Interviewer: The target is a nuclear transport factor 2 family protein from Streptomyces, or possibly one domain of it: MEPLRVVARLWERIEARDWEGVAALIAEDAVIEWPVSAERIVGRANFIAVNSDDGDADEKPVRVLRILADGDHVVTEVEVPQGHVLYRAVSLWTVRGGEIVGAREYWTSPGQDPAPRWRAGFVEPLAAD

The starting antibody Fv, numbered sequentially along each chain, is: VH: QVQLVQSGAEVRKPGASVTVSCKTSGYIFTYRNIVWVRQAPGQGLEWMGVIYPNKGESYFAQKFKGRVTLTRDTSTSTVFMELSSLRSDDTAIYYCARESPIGFFLFTNPRLAFWGQGTLVTVSS VL: DIVMTQSPLSLPVTPGEAASISCRSSQSLVDYHGYNYLDWYLQKPGQSPQLLIYLASYRRTGVPHRFSGSGSGTEFTLKISRVEAEDVGVYYCMQNADWYTFGQGTKVEIK

Here is the predicted structure of the unmutated complex.
Amino acid sequence: MEPLRVVARLWERIEARDWEGVAALIAEDAVIEWPVSAERIVGRANFIAVNSDDGDADEKPVRVLRILADGDHVVTEVEVPQGHVLYRAVSLWTVRGGEIVGAREYWTSPGQDPAPRWRAGFVEPLAAD
Amino acid sequence: QVQLVQSGAEVRKPGASVTVSCKTSGYIFTYRNIVWVRQAPGQGLEWMGVIYPNKGESYFAQKFKGRVTLTRDTSTSTVFMELSSLRSDDTAIYYCARESPIGFFLFTNPRLAFWGQGTLVTVSS
Amino acid sequence: DIVMTQSPLSLPVTPGEAASISCRSSQSLVDYHGYNYLDWYLQKPGQSPQLLIYLASYRRTGVPHRFSGSGSGTEFTLKISRVEAEDVGVYYCMQNADWYTFGQGTKVEIK
């Protein structure tokens, strides 16, 4: 639907490093929250300034693993490889009038969380290892 | 293409001040920070400070606090470095450089991917 | 402040031979995510510094493959597998973990 398509286009334009096209999808006063670092980005201009790059890195493409939508709310799961590190994010987007007006994003630490030894017999490694 | 073009060479007497400009192009000026680095004759590189052009905030290496002022003019996409109370050991080439993030959506520290051509400041007694 | 120490400070080389430059930091440059905040710059005679290697081991786009960076924590190395005449200049390591600090420079020249 329209909200799902807006967010899918966001990631397509980020991958293409089309920052003007990304800006066109973001409301001027959008707020993006980052709870893991205890930060928030206020406004379209700050979102682009923080999240754009010059494109001179030889990075693997962004992988959109999942997009789910319910009305104005869209959830994405993505992988973003950066050098030797694989970032993963779950983002909760709010879309109104064809624009992203806000988000809450959980960017994981690139390293593994410590796994306590007591549960080793009950789990398996992720297949990507 | 990103370019940083600095003002021409300057000669000053001890005790004076000097201002070096750094005009940027090829990107949105307020989106990236500008650092200043100097190099005395026959010496290595020395970081002086950084300006955040969106709000005009500046941070300095301890050695230069109180003597360096960094300002910007967003209408001309230009950063200015003023060094006051000049001494003969301030004779150096002064470079502006732009911070460049590594990737997007990420919290990596920046690299210095783009440099101005340098400005020779000579302080003669 | 993080102090960066390079060795050697002067490195005369014969064209076609390998060169190796060491850089040591007074503190670990690795962050929580495993990034080593160590860059290498080349300043050719009469020119501005130019970025060669970032995050200890990644080549900037367009940098020849004969340049390679390695190391982690406090000890880092830049290697040039076959030195060419165009490689002459002063090589600087720079930490960017806590603002910026450059090493003293290593002058590479043809002997």

Designer: Every structure and effect here is computed rather than measured, with outcomes coming from comparisons of predicted interfaces.

Interviewer: What does heavy-chain I102L do?

Designer: Ile102, in CDR-H3, only grazes the target's Gln82. Predicted binding is essentially unchanged, so isoleucine stays. Leucine brushes the target's Ala57, Lys60 and Gln82, apparently too lightly for its shape to matter.

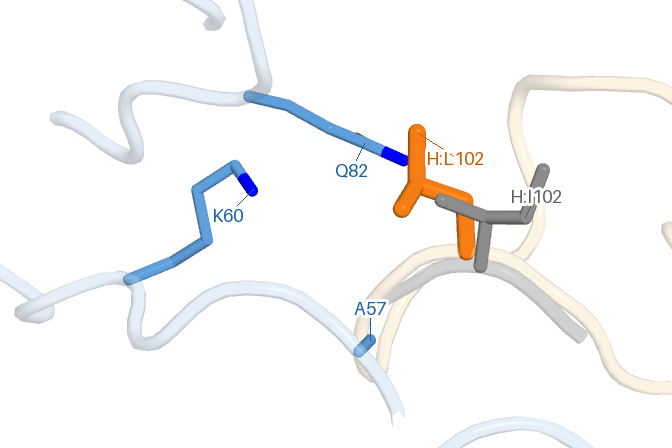
Heavy-chain I102L near the target's Ala57, Lys60 and Gln82, with the old side chain gray, the new one orange and target residues blue. Each close-up shows one of several predicted models, with close polar atoms joined by dashes; a bond that most other predictions lack is treated as absent in the text.

Interviewer: And heavy-chain I102S, putting a small polar residue beside the target's Gln82?

Designer: It scores about level and is not kept. Serine makes no lasting contact, though the backbone of heavy-chain Phe104 gains a hydrogen bond to that glutamine. The side chain at 102 seems to contribute little.

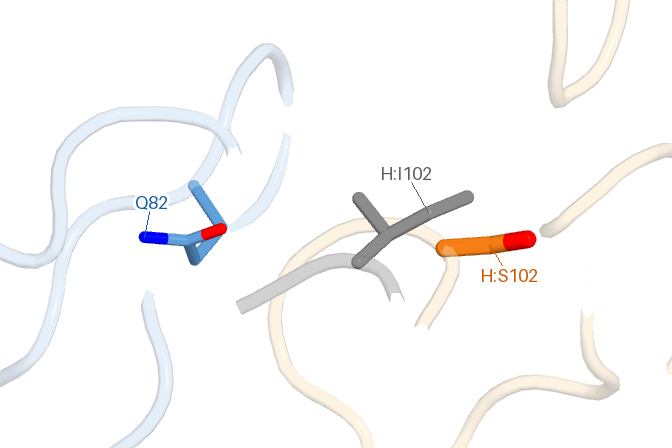
Heavy-chain I102S with the target's Gln82.

Interviewer: What about light-chain Y35L?

Designer: This CDR-L1 tyrosine rests against the target's His84, Val85 and Tyr87, hydrogen-bonding to Tyr87. The calculation shows no real preference, so tyrosine remains. Leucine keeps only the Val85 contact, which suggests the ring and hydroxyl are dispensable here.

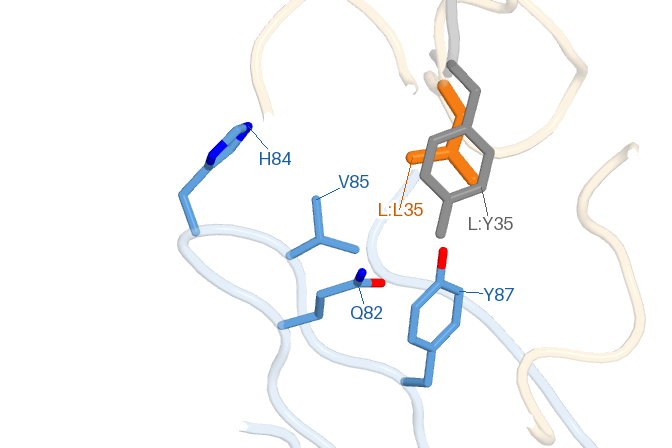
Light-chain Y35L with the target's Gln82, His84, Val85 and Tyr87.

Interviewer: How does heavy-chain F104L fare?

Designer: Phe104, in CDR-H3, lies against the target's Ile14, Arg17, Trp19, Asp53, Val62 and Val80. The mutation is predicted to strengthen binding and gives the best design so far. Leucine gives up the two valines, adds the target's Ser52, and forms a backbone hydrogen bond to Gln82. Light-chain His33 also gains hydrogen bonds to the target's His84 and Ser109. A more flexible side chain may let the loops settle better.

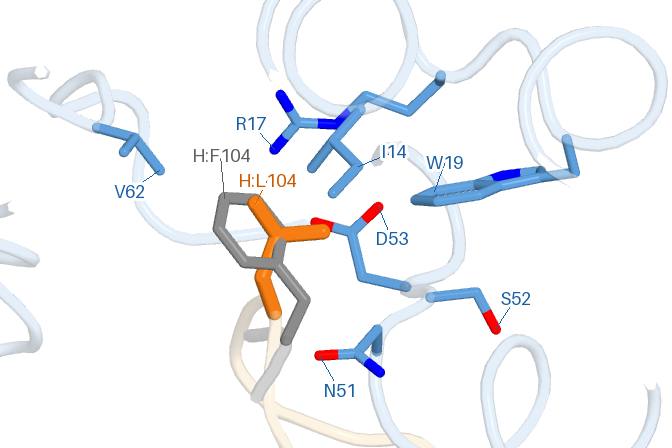
Heavy-chain F104L among the target's Ile14, Arg17, Trp19, Ser52, Asp53 and Val62.

Interviewer: What happens next door, with heavy-chain G103L?

Designer: Gly103 skims the target's Ser52, Asp53, Ala57 and Gln82. Predicted binding is weaker, and glycine is retained. Leucine leans on Gln82, but heavy-chain Arg111 loses its salt bridge to the target's Asp56, and heavy-chain Arg32 a hydrogen bond to Ser52. The loop probably needs glycine's small size or flexibility here.

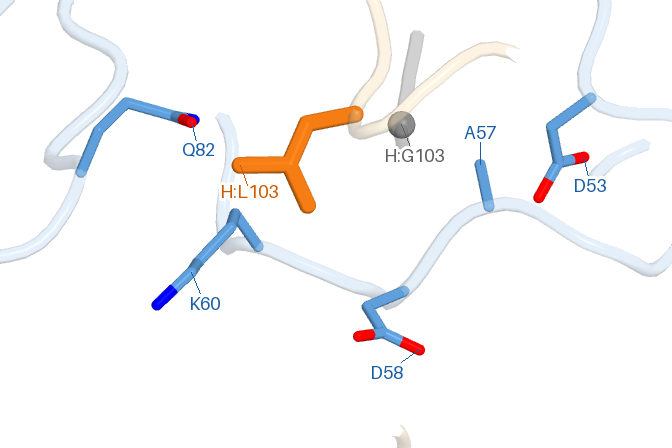
Heavy-chain G103L near the target's Asp53, Ala57, Asp58, Lys60 and Gln82.

Interviewer: And heavy-chain P101K?

Designer: This CDR-H3 proline sits against the target's Asp53. Lysine scores above it and is carried forward. Its side chain hydrogen-bonds to the target's backbone at Ala49, Val50 and Ser52, while its own backbone bonds to Asp54. Heavy-chain Arg32 gains a salt bridge to that aspartate, although heavy-chain Leu104 loses some packing. The likely benefit is twofold: a positive amine suits the carbonyls at the end of a helix, and lysine has the backbone NH that proline lacks.

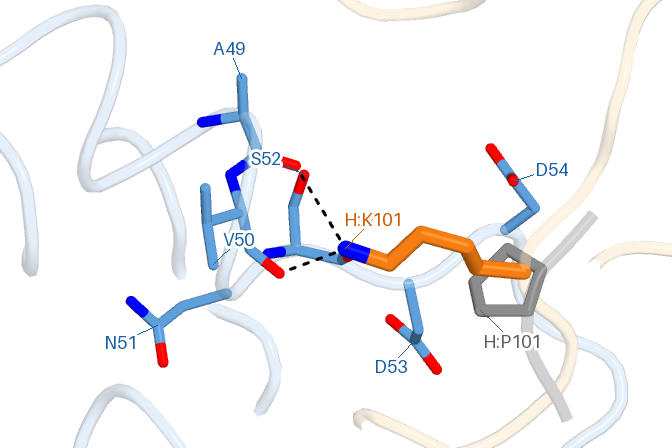
Heavy-chain P101K beside the target's Ala49 through Asp54.

Interviewer: Where does heavy-chain F107V lead?

Designer: Phe107, also in CDR-H3, meets the target's Trp34, Tyr87 and Trp107. The calculation disfavors the mutation, so it is dropped. Valine touches only Tyr87, and is presumably too short to span this aromatic cluster.

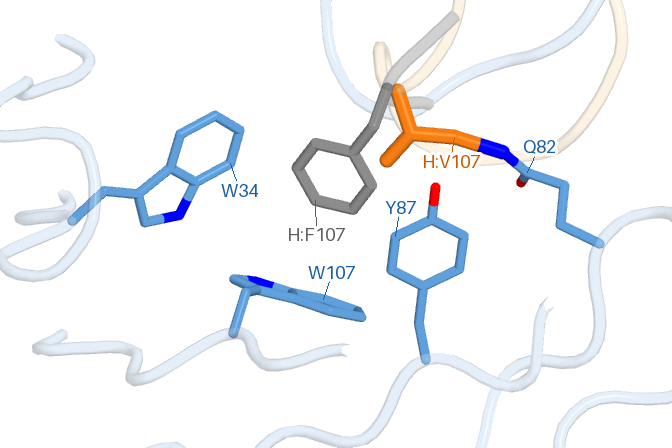
Heavy-chain F107V with the target's Trp34, Gln82, Tyr87 and Trp107.

Interviewer: What about heavy-chain R98E + heavy-chain F114L + light-chain Y58E?

Designer: In CDR-H3, Arg98 forms a salt bridge with the target's Asp54, which Phe114 just brushes. Tyr58, in CDR-L2, lies against the target's Gly83. The combination scores below the best design so far and is set aside. Leu114 and Glu58 find no stable partner, and Glu98 puts a negative charge beside Asp54. Repulsion is a plausible cause, but the mutations cannot be judged separately.

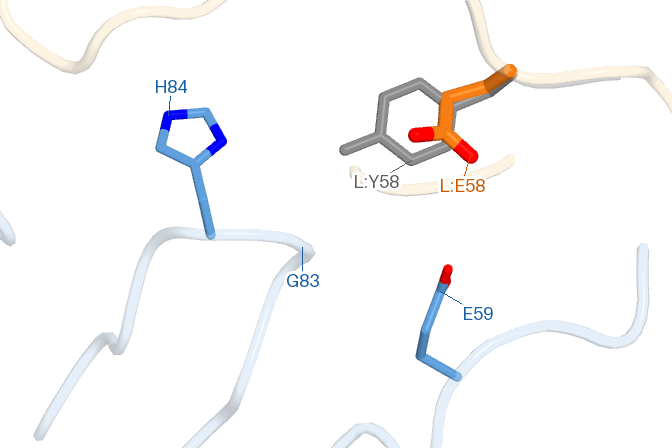
Light-chain Y58E near the target's Glu59, Gly83 and His84.

Interviewer: How about heavy-chain Y31R + heavy-chain R32K + light-chain Y58F?

Designer: In CDR-H1, Tyr31 covers the target's helical Ala45, Ile48 and Ala49, while Arg32 hydrogen-bonds to Ala49 and Ser52 and pairs with Asp54. Light-chain Tyr58 contacts the target's Gly83. Predicted binding is much weaker, and none is kept. Arg31 gains a salt bridge to the target's Glu20 and Phe58 still meets Gly83, but Lys32 holds only the Ser52 backbone. Losing arginine's several hydrogen-bond donors may be the main cost, though this trial does not isolate it.

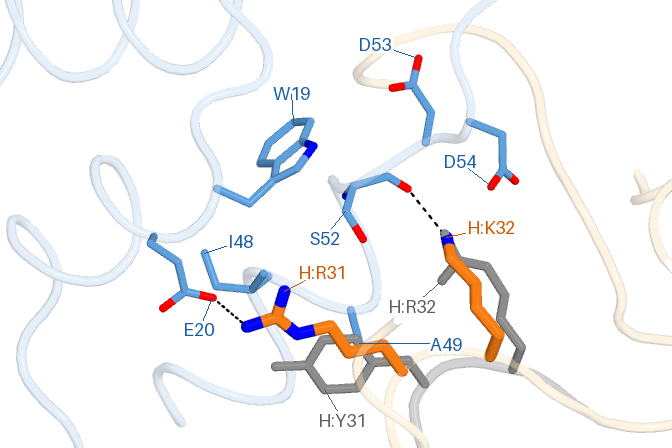
Heavy-chain Y31R + R32K with the target's Glu20, Ile48, Ala49, Ser52 and Asp54.

Interviewer: What comes of heavy-chain R98Y + E99F + F107R?

Designer: Arg98 pairs with the target's Asp54, Glu99 grazes it, and Phe107 contacts the target's Trp34, Tyr87 and Trp107. The set is predicted to weaken binding and is discarded. Tyr98 hydrogen-bonds to Asp54 without the charge pairing, Phe99 hardly reaches it, and Arg107 keeps only Tyr87. Losing both tryptophans echoes the valine trial, though the lost salt bridge could matter too.

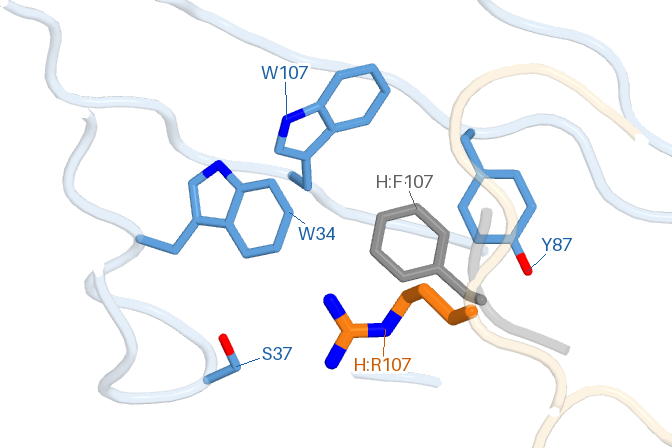
Heavy-chain F107R with the target's Trp34, Ser37, Tyr87 and Trp107.

Interviewer: And heavy-chain K101G?

Designer: Lys101 bonds to the target's backbone at Ala49, Val50 and Ser52, and through its own backbone to Asp54. Glycine scores far below it, so lysine stays. Only a backbone hydrogen bond to Asp54 survives at this position, and the antibody shifts on the target. Glycine also has a backbone NH, so the lysine side chain itself appears to be the anchor.

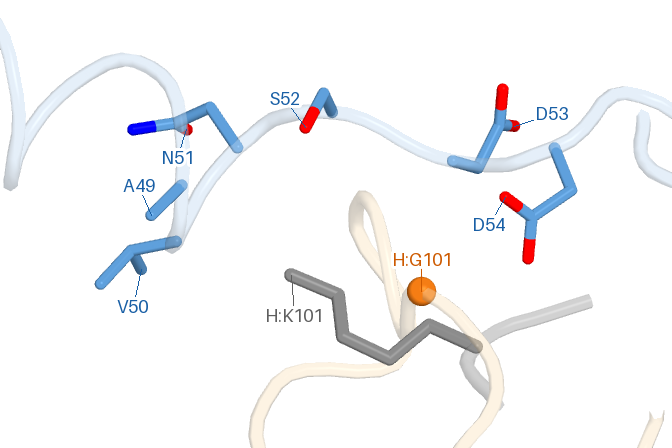
Heavy-chain K101G beside the target's Ala49 through Asp54.

Interviewer: What does light-chain Y54Q do?

Designer: This framework tyrosine makes only glancing contact with the target's Asp56. The mutation is disfavored by the calculation and left behind. Glutamine touches Asp56 just as lightly, so the direct contacts do not explain the result. Light-chain His33 loses a backbone hydrogen bond to the target's His84, hinting that the ring supports nearby loops.

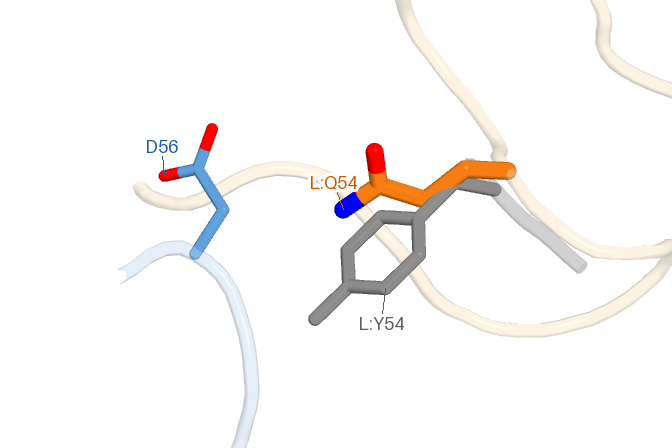
Light-chain Y54Q with the target's Asp56.

Interviewer: How does heavy-chain R98S + I102T + F114A fare?

Designer: Arg98 pairs with the target's Asp54, Phe114 skims it, and Ile102 now rests on the target's Asp56. Together the mutations are predicted to weaken binding greatly, and none is adopted. Ser98 and Ala114 lose touch with the target, while Thr102 moves to its Ala57. Heavy-chain Arg32 also loses its Asp54 salt bridge and its bonds to the Ala49 and Ser52 backbone. The loss of both arginine pairings with Asp54 is a likely reason, without singling out one mutation.

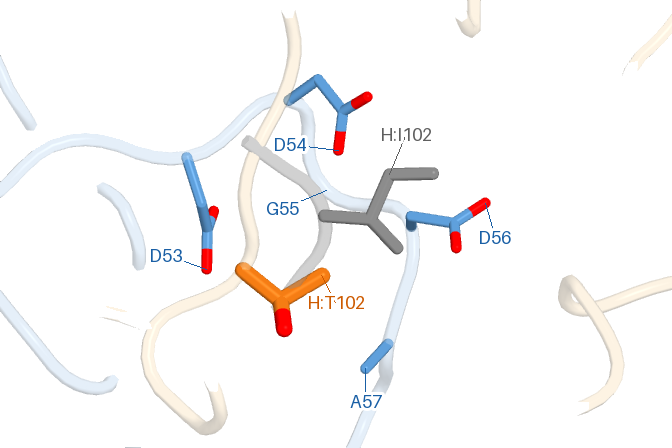
Heavy-chain I102T along the target's Asp53 through Ala57.

Interviewer: What about heavy-chain Y31F + light-chain Y35R + light-chain Y54V?

Designer: Tyr31 covers the target's Ala45, Ile48 and Ala49. Tyr35 contacts its His84 and Val85 and bonds to the Gln82 backbone, while Tyr54 grazes its Asp56. Predicted binding is weaker, so the best design so far stands. Phe31 preserves the helix contacts, Arg35 bonds to Gln82 and lies against Tyr87, and Val54 brushes Ala57. Light-chain Thr61 loses its hydrogen bonds to the target's Asp56. Removing Tyr54 may contribute, since that was also disfavored alone.

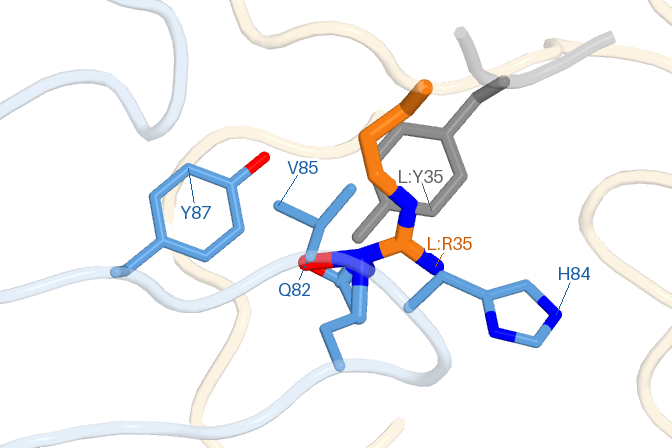
Light-chain Y35R with the target's Gln82, His84, Val85 and Tyr87.

Interviewer: And heavy-chain Y31F + G56D + L104R?

Designer: Tyr31 lies on the same helix, and Gly56, in CDR-H2, has no consistent target contact. Leu104 now touches the target's Val80 and Gln82, with a backbone hydrogen bond to the latter. The calculation favors this combination, which becomes the best design so far. Phe31 retains Ile48 and Ala49, and heavy-chain Asp56 stays clear of the target. Arg104 forms salt bridges to the target's Glu15 and Glu59, lies against Val62, and bonds through its backbone to Glu59 and Gln82. Those charge pairs plausibly outweigh the target's nearby positive Arg17 and the loss of heavy-chain Arg32's salt bridge, but no trial tests Arg104 alone.

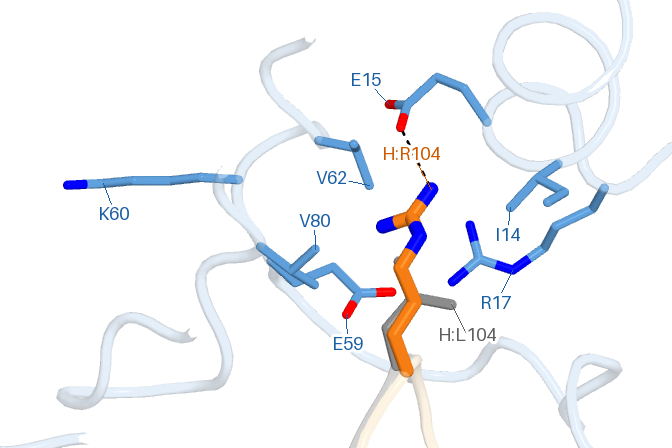
Heavy-chain L104R among the target's Glu15, Arg17, Glu59, Val62 and Val80.

Interviewer: What happens with heavy-chain I102A?

Designer: Ile102 now rests on the target's Asp56 and Ala57. Predicted binding hardly moves, and isoleucine stays. Alanine only skims the target's Ala57, Glu59 and Gln82, and heavy-chain Lys101 loses its backbone bonds to Asp54. Again, side-chain size at 102 seems unimportant.

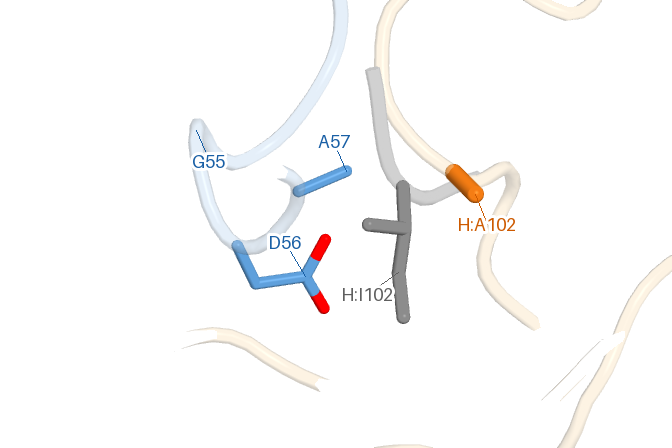
Heavy-chain I102A near the target's Gly55, Asp56 and Ala57.

Interviewer: And heavy-chain E57K?

Designer: This CDR-H2 glutamate has no persistent contact with the target. The mutation scores about the same and is not kept. Lysine makes no contact either, so the charge reversal is probably too distant to matter.

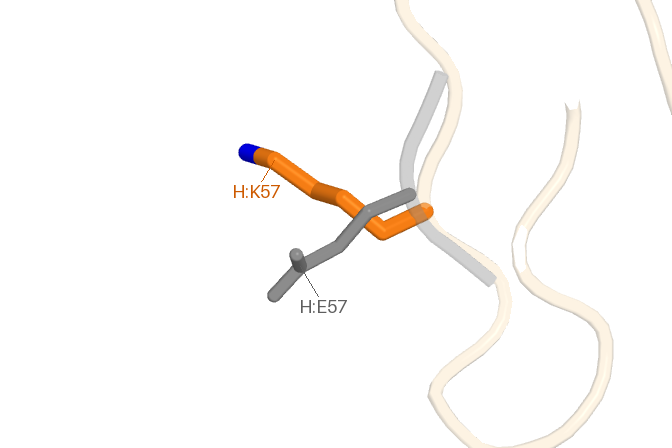
Heavy-chain E57K, with no target residue close enough to be drawn.

Interviewer: Which design comes out best overall?

Designer: The one carrying heavy-chain Y31F + G56D + P101K + F104R. Its predicted binding is much stronger than the starting antibody's, and its interface is modelled with confidence. Its sequence is: VH: QVQLVQSGAEVRKPGASVTVSCKTSGYIFTFRNIVWVRQAPGQGLEWMGVIYPNKDESYFAQKFKGRVTLTRDTSTSTVFMELSSLRSDDTAIYYCARESKIGRFLFTNPRLAFWGQGTLVTVSS VL: DIVMTQSPLSLPVTPGEAASISCRSSQSLVDYHGYNYLDWYLQKPGQSPQLLIYLASYRRTGVPHRFSGSGSGTEFTLKISRVEAEDVGVYYCMQNADWYTFGQGTKVEIK

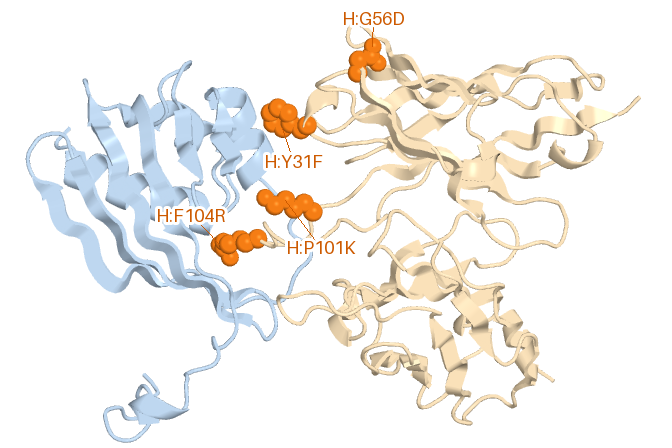
The final complex, with the target pale blue, the antibody pale orange and side chains that differ from the start as orange spheres.

Interviewer: So what does this target want from a binder?

Designer: The predictions favor positive hydrogen-bond donors around the target's helix end and acidic loop, from Ala49 to Asp56. The clearest case is heavy-chain Lys101, supported by heavy-chain Arg32 and Arg98, while light-chain Arg60 pairs with the target's Asp56. At heavy-chain 104, leucine is favored over phenylalanine, and the best combination has an arginine reaching the target's Glu15 and Glu59.

They also favor heavy-chain Phe107 against the target's Tyr87 and Trp107, glycine at heavy-chain 103, and tyrosine at light-chain 54. An aromatic ring at heavy-chain 31 covers the target's Ile48 and Ala49. Heavy-chain 57 and 102 and light-chain 35 tolerate the single mutations tried.

The calculations argue against bulk at heavy-chain 103, removing the side chain at 101, or shrinking the ring at 107. Combinations that replace heavy-chain Arg32 or Arg98 are all disfavored too, so added positive charge appears useful where it has a specific partner and leaves those anchors in place.